# Nanobody design against a bacterial RelE-family toxin

The site on this bacterial RelE-family toxin, the toxic component of a toxin-antitoxin system, posed a problem of mixed chemistry. Aromatic and aliphatic side chains lay among acidic ones on a largely helical surface, so a binder had to cover the former without burying the latter unpaired. Every structure and every effect on binding described here was computed, and none was measured.

Target sequence: MPRLEFSDRFADDLSRVTSCKVEANIYAALDNVEAFGEFGSRLIPDSILRVFGEGVRKMVVSPFGLIYTYYPEKDLVAIEALIGWRTAR

Starting nanobody: EVQLVESGGGVVQPGGSLRLSCVASRINSGIGTMAWYRQTPGNQRDWLATITSGGNTNYADSVKGRFTVSRDNAKNTVYLQMNSLRPEDTALYYCRDELRKYWGQGTLVTVSS

Predicted starting complex, target first:
Amino acid sequence: MPRLEFSDRFADDLSRVTSCKVEANIYAALDNVEAFGEFGSRLIPDSILRVFGEGVRKMVVSPFGLIYTYYPEKDLVAIEALIGWRTAR
Amino acid sequence: EVQLVESGGGVVQPGGSLRLSCVASRINSGIGTMAWYRQTPGNQRDWLATITSGGNTNYADSVKGRFTVSRDNAKNTVYLQMNSLRPEDTALYYCRDELRKYWGQGTLVTVSS
Repeated sequence: MPRLEFSDRFADDLSRVTSCKVEANIYAALDNVEAFGEFGSRLIPDSILRVFGEGVRKMVVSPFGLIYTYYPEKDLVAIEALIGWRTAR
Repeated sequence: EVQLVESGGGVVQPGGSLRLSCVASRINSGIGTMAWYRQTPGNQRDWLATITSGGNTNYADSVKGRFTVSRDNAKNTVYLQMNSLRPEDTALYYCRDELRKYWGQGTLVTVSS
């Protein structure tokens, strides 16, 4: 099972989440990333790829996307950000 | 903002055991991923163990088999059970909220003959 590492950006993003239910869903999503993160979506908007790089993946935690990178050689998942999706594109 | 308070440190003989606790307060939803670190004077904090909200654990090689991290989500508390203690385990032990990057104040463990 990979180790999870968390960015300063993610800590800042999480600090702005006020709903207890959404926070609990984020914790559950982190458990899922730990277990199944290599299968996360690579269907990422260009604006996010430009910031975080082409290797990132997404797991949906409505109203957010959890952005992370999986490093199989290191058995590591880097949690990059928690991004709100404001467009239906 | 979250506040973390460690307790359970003290003086113990080599080969002995201690259980450390870390209580989280000022939180609206439970604790997420939590970790234990230790620090000796003049050195960086060394990672020891991590526990996720789902209960999955990871350990540094230096403590595998001797230390066990656990959690009680109803009490917002994380524990570090330390067995087979050695003089080199003497340190200030910290818990950390890995998601929010908050540190506790630390609890001192001294292993002396």

Residues are numbered sequentially along each chain, not by an antibody scheme. All replacements were in the nanobody, and each mutant was built on the best design so far and compared with it.

## 1. N56H

Asn56 in CDR2 lay against target Met1 and Glu34 and formed a hydrogen bond with the glutamate. With histidine there, the mutant was expected to be a comparable binder, and the starting design was kept. His56 reproduced these contacts, probably because an imidazole can donate a hydrogen bond to a carboxylate much as an amide can.

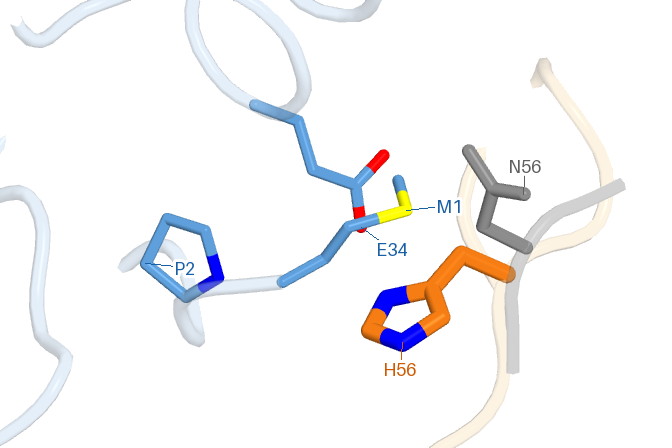
N56H is shown with target Met1, Pro2 and Glu34, with the old side chain in gray, the new one in orange and target residues in blue. Dashes in these pictures mark polar contacts in a single prediction; the description keeps to bonds found in a majority of the models.

## 2. L99Y

Leu99 in CDR3 sat in a hydrophobic patch formed by target Phe6, Phe10, Leu14, Tyr27 and Leu30. The tyrosine mutant was expected to bind about as well, so leucine stayed. Tyr99 reached the same residues, while the nanobody lost Thr33's contact with target Phe6 and Asn56's hydrogen bond to Glu34. The patch apparently accepted an aromatic ring without net benefit.

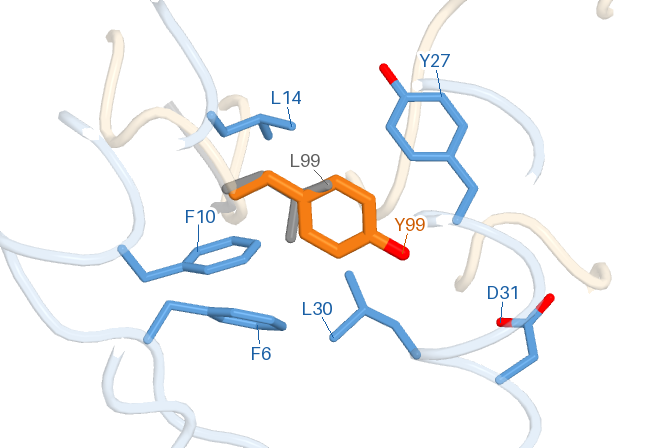
L99Y is shown among target Phe6, Phe10, Leu14, Tyr27 and Leu30.

## 3. G32V

Gly32 in CDR1 only grazed target Tyr27. Replacing it with valine gave what was expected to be a far weaker binder, with no reliably predicted complex. So marginal a contact did not explain the loss. Glycine permits backbone conformations that other residues disfavor, and the loop may have needed one here.

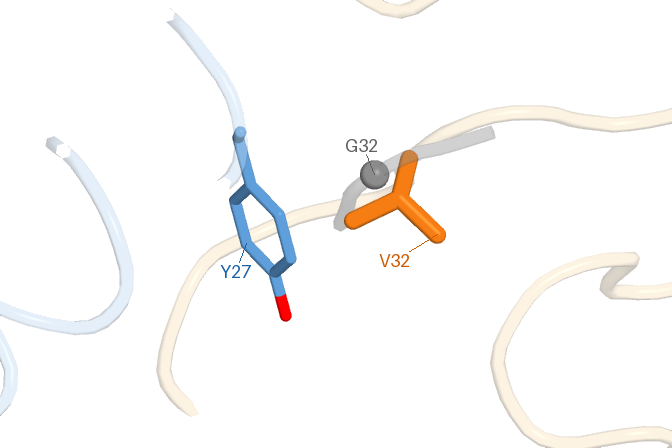
G32V is shown beside target Tyr27.

## 4. I31F/K101L

Ile31 in CDR1 made only a glancing contact with target Tyr27. Lys101 in CDR3 formed a salt bridge with target Asp8, hydrogen-bonded to the backbone of Phe6 and lay along Ser7, Asp8 and Ala11. This mutant was expected to bind far more weakly, and its placement on the toxin was uncertain. Leucine cannot supply lysine's charge, a plausible cause, although Phe31 may also have contributed.

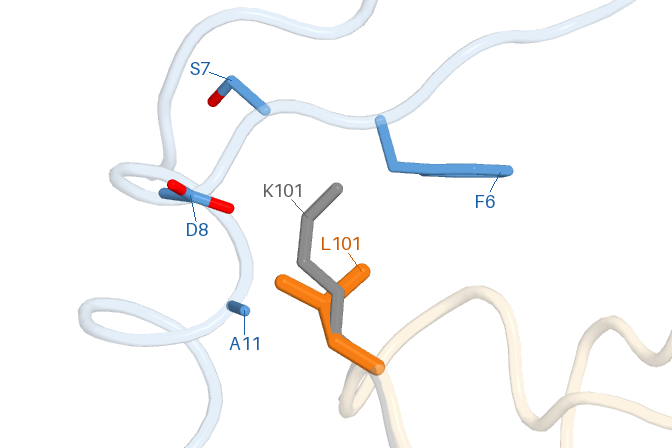
K101L is shown with target Phe6, Ser7, Asp8 and Ala11.

## 5. S29G/G30P/M34Y

In CDR1, Ser29 touched target Cys20 and hydrogen-bonded to Glu23, Gly30 bonded through its backbone to target Tyr27, and Met34 had no consistent target contact. A much weaker binder was expected, and no dependable binding mode emerged. Proline restricts the backbone and lacks an amide hydrogen, so it could have disrupted the Tyr27 bond, but its effect was not separated from the others.

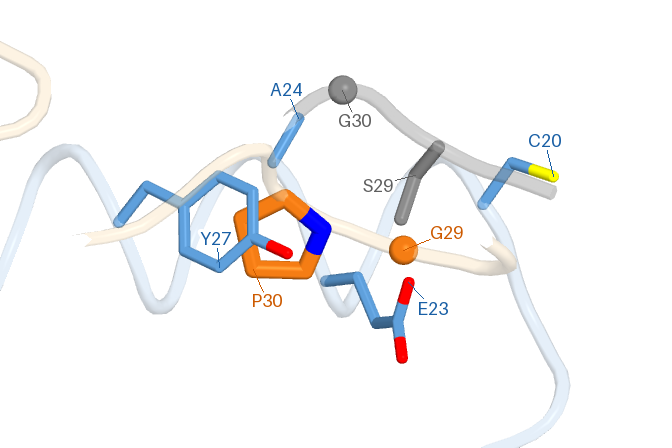
G30P and S29G are laid onto the earlier design's pose near target Cys20, Glu23 and Tyr27.

## 6. S29F

Ser29, with its Cys20 contact and Glu23 hydrogen bond on the target, was replaced by phenylalanine alone. The mutant was expected to be a stronger binder and became the best design so far.

Phe29 spread across target Thr18, Ser19, Cys20 and Glu23. Elsewhere, the nanobody's framework Trp47 met target Arg3, Thr52 hydrogen-bonded to Asp31, and Ser53 rested against Tyr27. Covering more of the target loop around Ser19, together with these adjustments, probably outweighed the lost serine hydrogen bond.

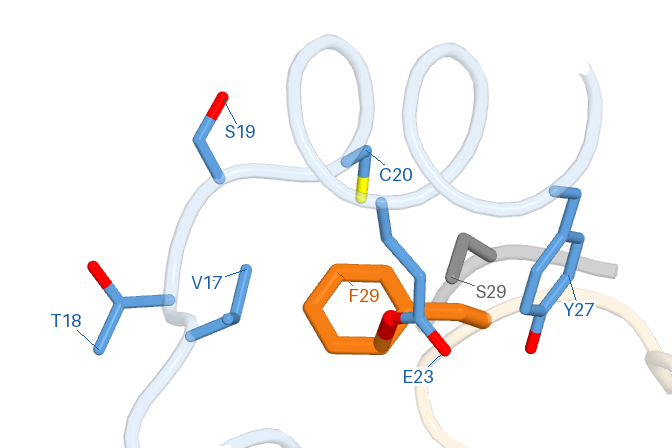
S29F is shown against target Thr18, Ser19, Cys20 and Glu23.

## 7. I31T

Ile31, at the fringe of target Tyr27, was exchanged for the smaller, more polar threonine. This was expected to be a weaker binder and was set aside. Thr31 brushed Tyr27 just as lightly, so the contacts offered no explanation. Isoleucine may have helped support CDR1 itself.

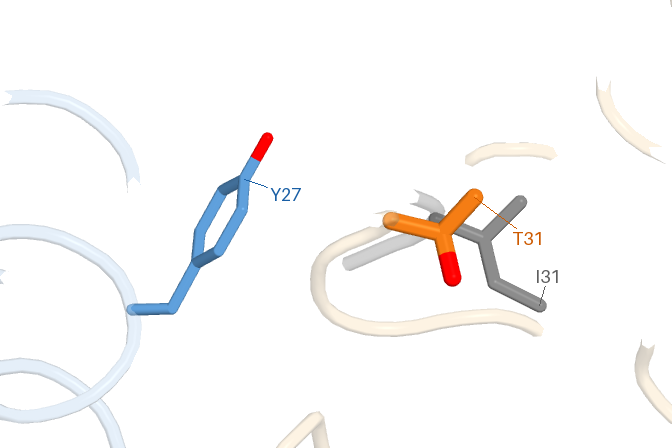
I31T is shown next to target Tyr27.

## 8. G30D/S53G/N56I

Gly30 supplied the backbone bond to target Tyr27, while in CDR2 Ser53 touched Tyr27 and Asn56 lay against target Met1 and Glu34. The mutant was expected to be a far weaker binder and could not be placed with confidence. Asp30 brought negative charge toward an acidic helix, Gly53 removed a contacting side chain, and Ile56 could not hydrogen-bond to Glu34 through its side chain. Any of these might have mattered.

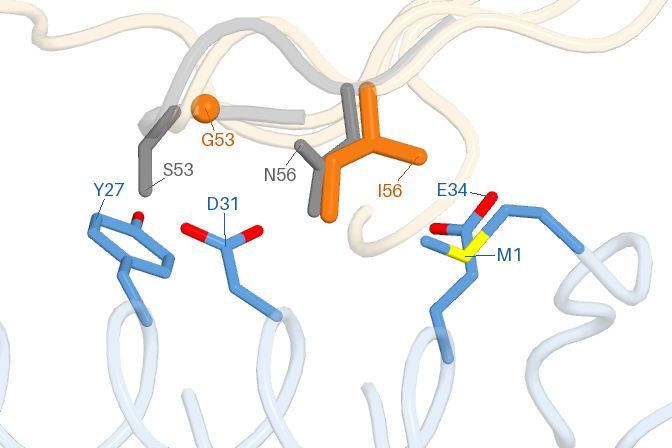
N56I and S53G are shown with target Met1, Tyr27, Asp31 and Glu34.

## 9. G32F/N56R

These replacements enlarged Gly32, at the edge of target Tyr27, and Asn56, beside target Met1 and Glu34. Binding was expected to be much weaker, and the predicted complex was unreliable. Arginine could in principle pair with Glu34, and the G32V result made the loss of glycine the likelier cause, though Arg56 was never tested alone.

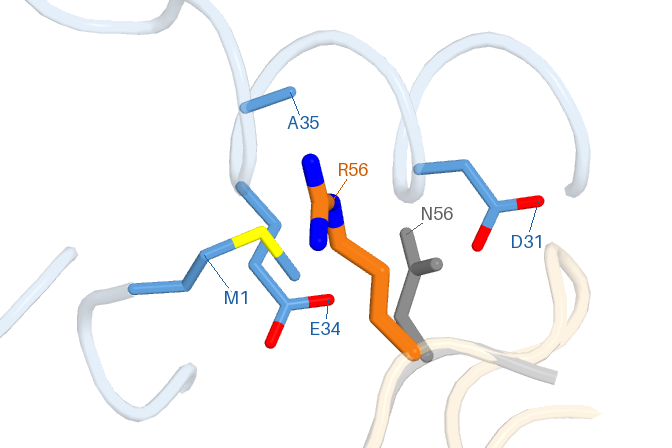
N56R is laid onto the earlier design's pose beside target Met1, Asp31 and Glu34.

## 10. G32L/L99I

Gly32, which scarcely met target Tyr27, became leucine, and Leu99 in the hydrophobic patch became isoleucine. The mutant was expected to be a weaker binder and was not kept.

Ile99 retained target Phe6, Phe10 and Tyr27 but missed Leu14 and Leu30, perhaps because it branches closer to the backbone. Leu32 hardly engaged Tyr27, and its loop's contacts shifted: Phe29 left target Cys20 and Glu23, and Gly30 lost its Tyr27 bond. New contacts from nanobody Arg26 (a salt bridge to Glu23), Ile31 and Thr52 apparently did not compensate. Either replacement could have been responsible.

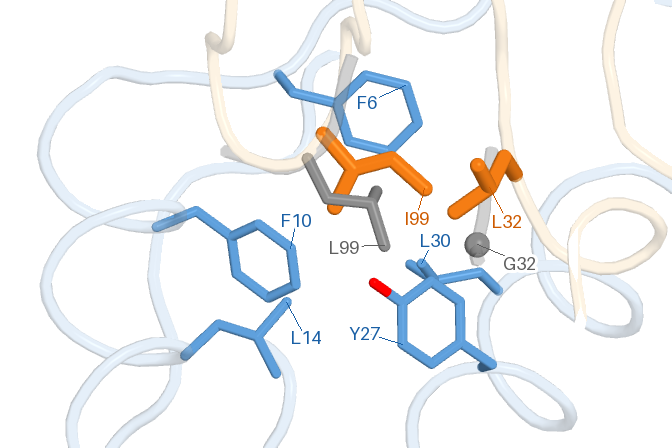
L99I and G32L are shown with target Phe6, Phe10, Leu14, Tyr27 and Leu30.

## 11. E98Y/K101M

In CDR3, Glu98 leaned on target Phe6, and Lys101 bonded to the Phe6 backbone and paired with Asp8. A far weaker binder was expected, with no trustworthy arrangement of the chains. Methionine is long and flexible like lysine but uncharged, which again suggested a need for the Asp8 salt bridge. Crowding by Tyr98 remained another possibility.

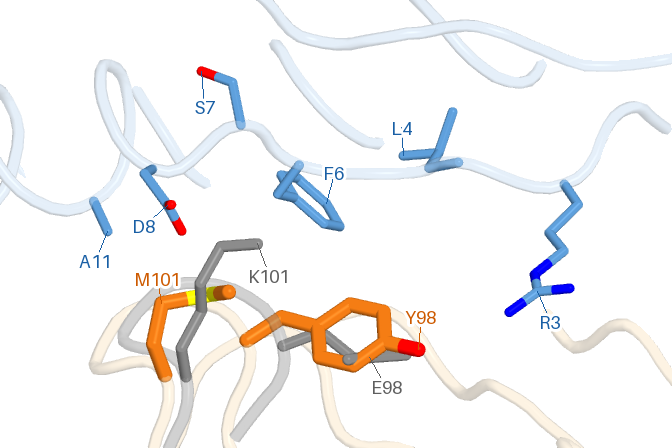
K101M and E98Y are laid onto the earlier design's pose near target Phe6, Ser7 and Asp8.

## 12. G32N/T33N/L99F

Gly32 skirted target Tyr27, Thr33 in CDR1 touched target Phe6, and Leu99 occupied the adjoining hydrophobic patch. This mutant was expected to bind far more weakly, and its position on the toxin was unresolved. Since tyrosine had been tolerated at position 99, the CDR1 replacements seemed more suspect than the new ring.

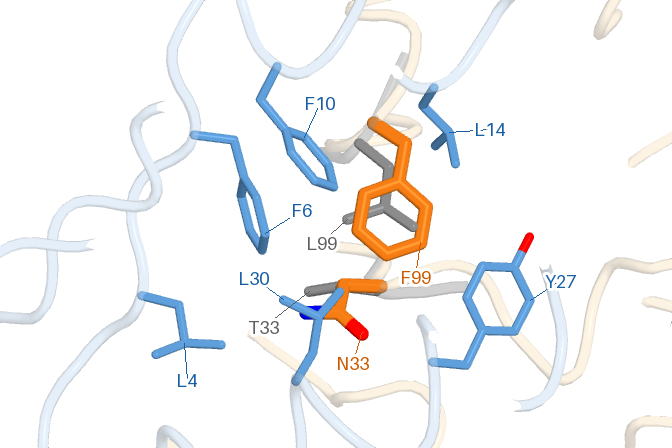
L99F and T33N are laid onto the earlier design's pose with target Phe6, Phe10, Leu14 and Tyr27.

## 13. F29G/G54A

Phe29 covered target Thr18, Ser19, Cys20 and Glu23, and Gly54 in CDR2 made a backbone hydrogen bond to target Asp31. The mutant was expected to be a weaker binder, so both original residues remained.

Gly29 bonded through its backbone to target Glu23, and neighboring Asn28 picked up Glu23 and the Thr18 backbone. Ala54 touched target Asp31 without the hydrogen bond, and the Trp47 and Thr52 contacts disappeared. The cost may have come from removing the ring with no hydrophobic substitute nearby, from lost bonds to Asp31, or both.

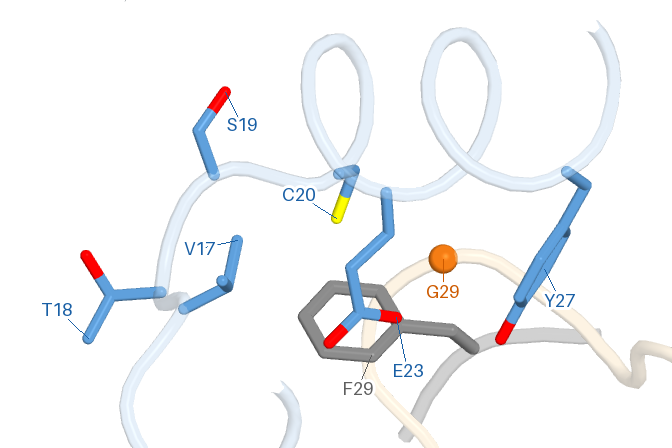
F29G is shown with target Thr18, Ser19, Cys20 and Glu23.

## 14. F29L/L99V/K101N

Phe29 lay over the target loop around Ser19, Leu99 sat in the hydrophobic patch, and Lys101 paired with target Asp8. With all three shortened, the mutant was expected to be a much weaker binder, and no convincing complex was predicted. Reduced hydrophobic reach and the missing charge were both plausible causes, but could not be told apart.

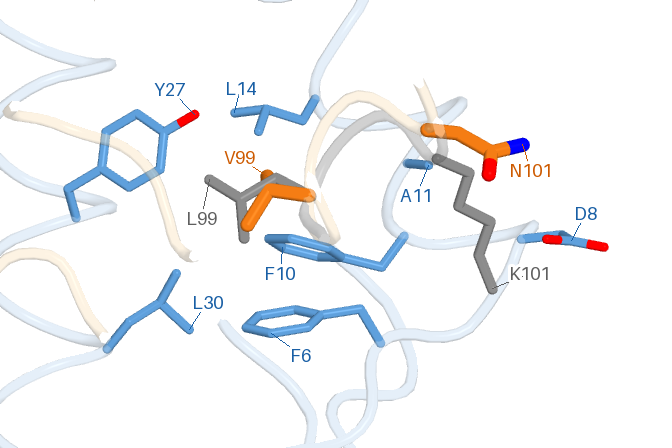
L99V and K101N are shown with target Phe6, Asp8, Phe10, Leu14 and Tyr27.

## 15. S53F/N56H

Ser53 rested against target Tyr27, and Asn56 against target Met1 and Glu34. Together the replacements were expected to give a stronger binder, and this mutant became the best design so far.

Phe53 met target Tyr27, while His56 touched Met1 and hydrogen-bonded to Glu34. Nanobody Asn28 gained hydrogen bonds to target Glu23 and the Thr18 backbone, although the Trp47 and Thr52 contacts were lost. N56H had been neutral in the starting design, which hinted that the new aromatic contact helped, but S53F was not tested alone.

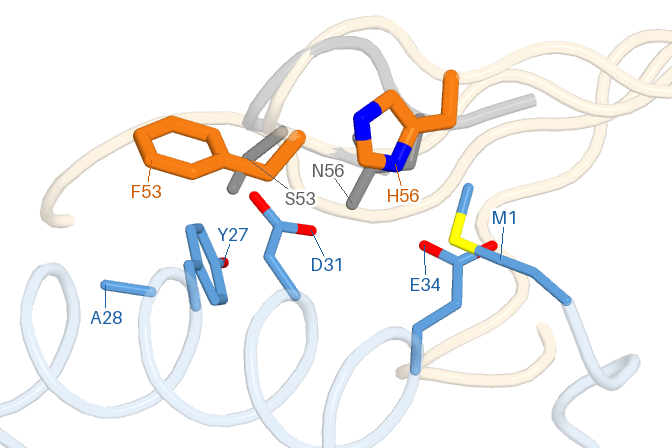
N56H and S53F are shown with target Met1, Tyr27, Asp31 and Glu34.

## 16. F29M/T33S

By now Phe29 lay along target Cys20, Glu23, Ala24 and Tyr27, and Thr33 still touched target Phe6. Though chemically modest, these replacements were expected to make a far weaker binder.

Met29 kept only Glu23 and Tyr27, and Ser33 had no steady hold on the target. The hydrogen bonds from nanobody Asn28 and His56 also vanished. Trimming both side chains may have loosened the whole interface.

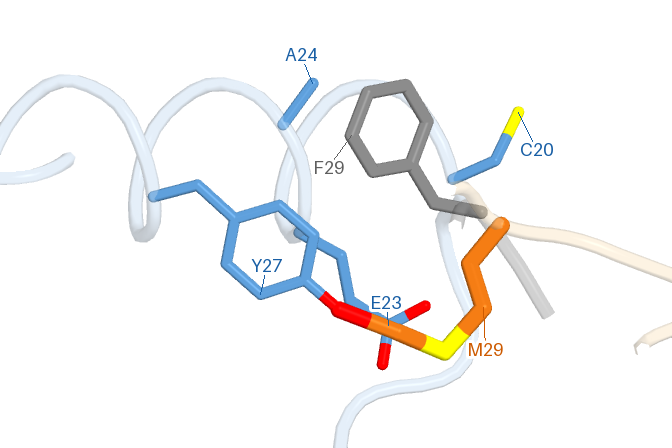
F29M is shown against target Cys20, Glu23, Ala24 and Tyr27.

## 17. N28L/F29G/N58R

In CDR1, Asn28 hydrogen-bonded to target Glu23 and the Thr18 backbone, and Phe29 lay along Cys20, Glu23, Ala24 and Tyr27. Asn58 in CDR2 had no lasting target contact. The mutant was expected to be a stronger binder and was carried forward.

Leu28 covered target Val17, Thr18, Ser19, Cys20 and Glu23, and the backbones of Gly29 and Gly30 both bonded to Glu23. Arg58 hydrogen-bonded to the backbone of target Met1 and Pro2 and lay against Arg3. Leucine seemed to take over the covering role that Phe29 first had, which could explain why F29G fared differently here than in mutant 13. No replacement could be credited individually.

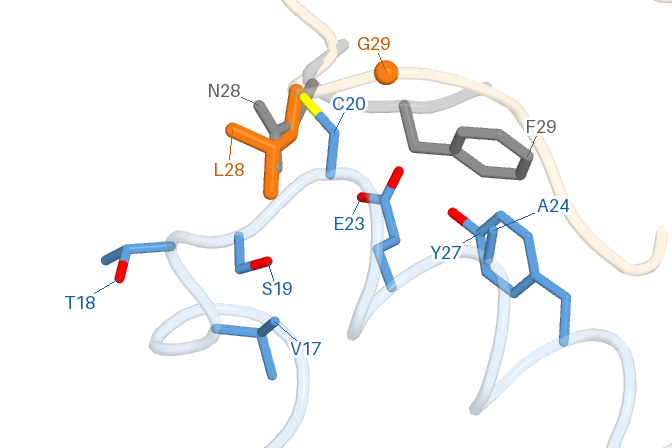
N28L and F29G are shown with target Val17, Thr18, Ser19, Cys20 and Glu23.

## The final design

Mutant 17 was the best overall, differing from the start by N28L/S29G/S53F/N56H/N58R. Its interface was confidently predicted, and it was expected to be a far stronger binder than the starting nanobody.

Final sequence: EVQLVESGGGVVQPGGSLRLSCVASRILGGIGTMAWYRQTPGNQRDWLATITFGGHTRYADSVKGRFTVSRDNAKNTVYLQMNSLRPEDTALYYCRDELRKYWGQGTLVTVSS

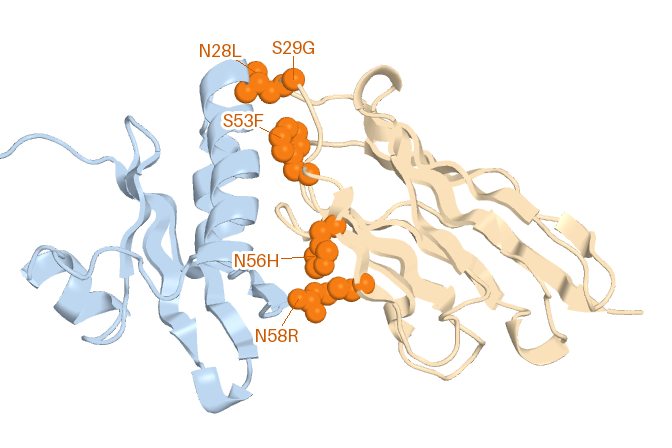
The whole final complex is shown with the target in pale blue, the nanobody in pale orange and side chains that differ from the start as orange spheres.

## What this target wants from a binder

The predictions favored keeping the original CDR3. Leu99 filled the target's patch of Phe6, Phe10, Leu14, Tyr27 and Leu30, where tyrosine also fitted, and Glu98 flanked Phe6. Positive side chains met the neighboring acids: Lys101 paired with target Asp8, and Arg100 paired with Glu23 while hydrogen-bonding to Tyr27.

In CDR1, they favored a large hydrophobic residue over the target loop around Ser19, either Phe29 or Leu28 followed by glycine, with backbone hydrogen bonds to target Glu23 and Tyr27. In CDR2, the favored combination was aromatic Phe53 on target Tyr27, Gly54 bonding to Asp31, a hydrogen-bond donor at position 56 for Glu34, and long, polar Arg58 reaching the target's N-terminus.

The predictions argued against replacing Gly32 or making Ile31 polar, despite their slight contact with the target. Mutants that removed the Lys101 charge, replaced Gly30, Thr33 or Gly54, or put a β-branched residue at position 99 were also expected to be weaker binders, though each carried other replacements too.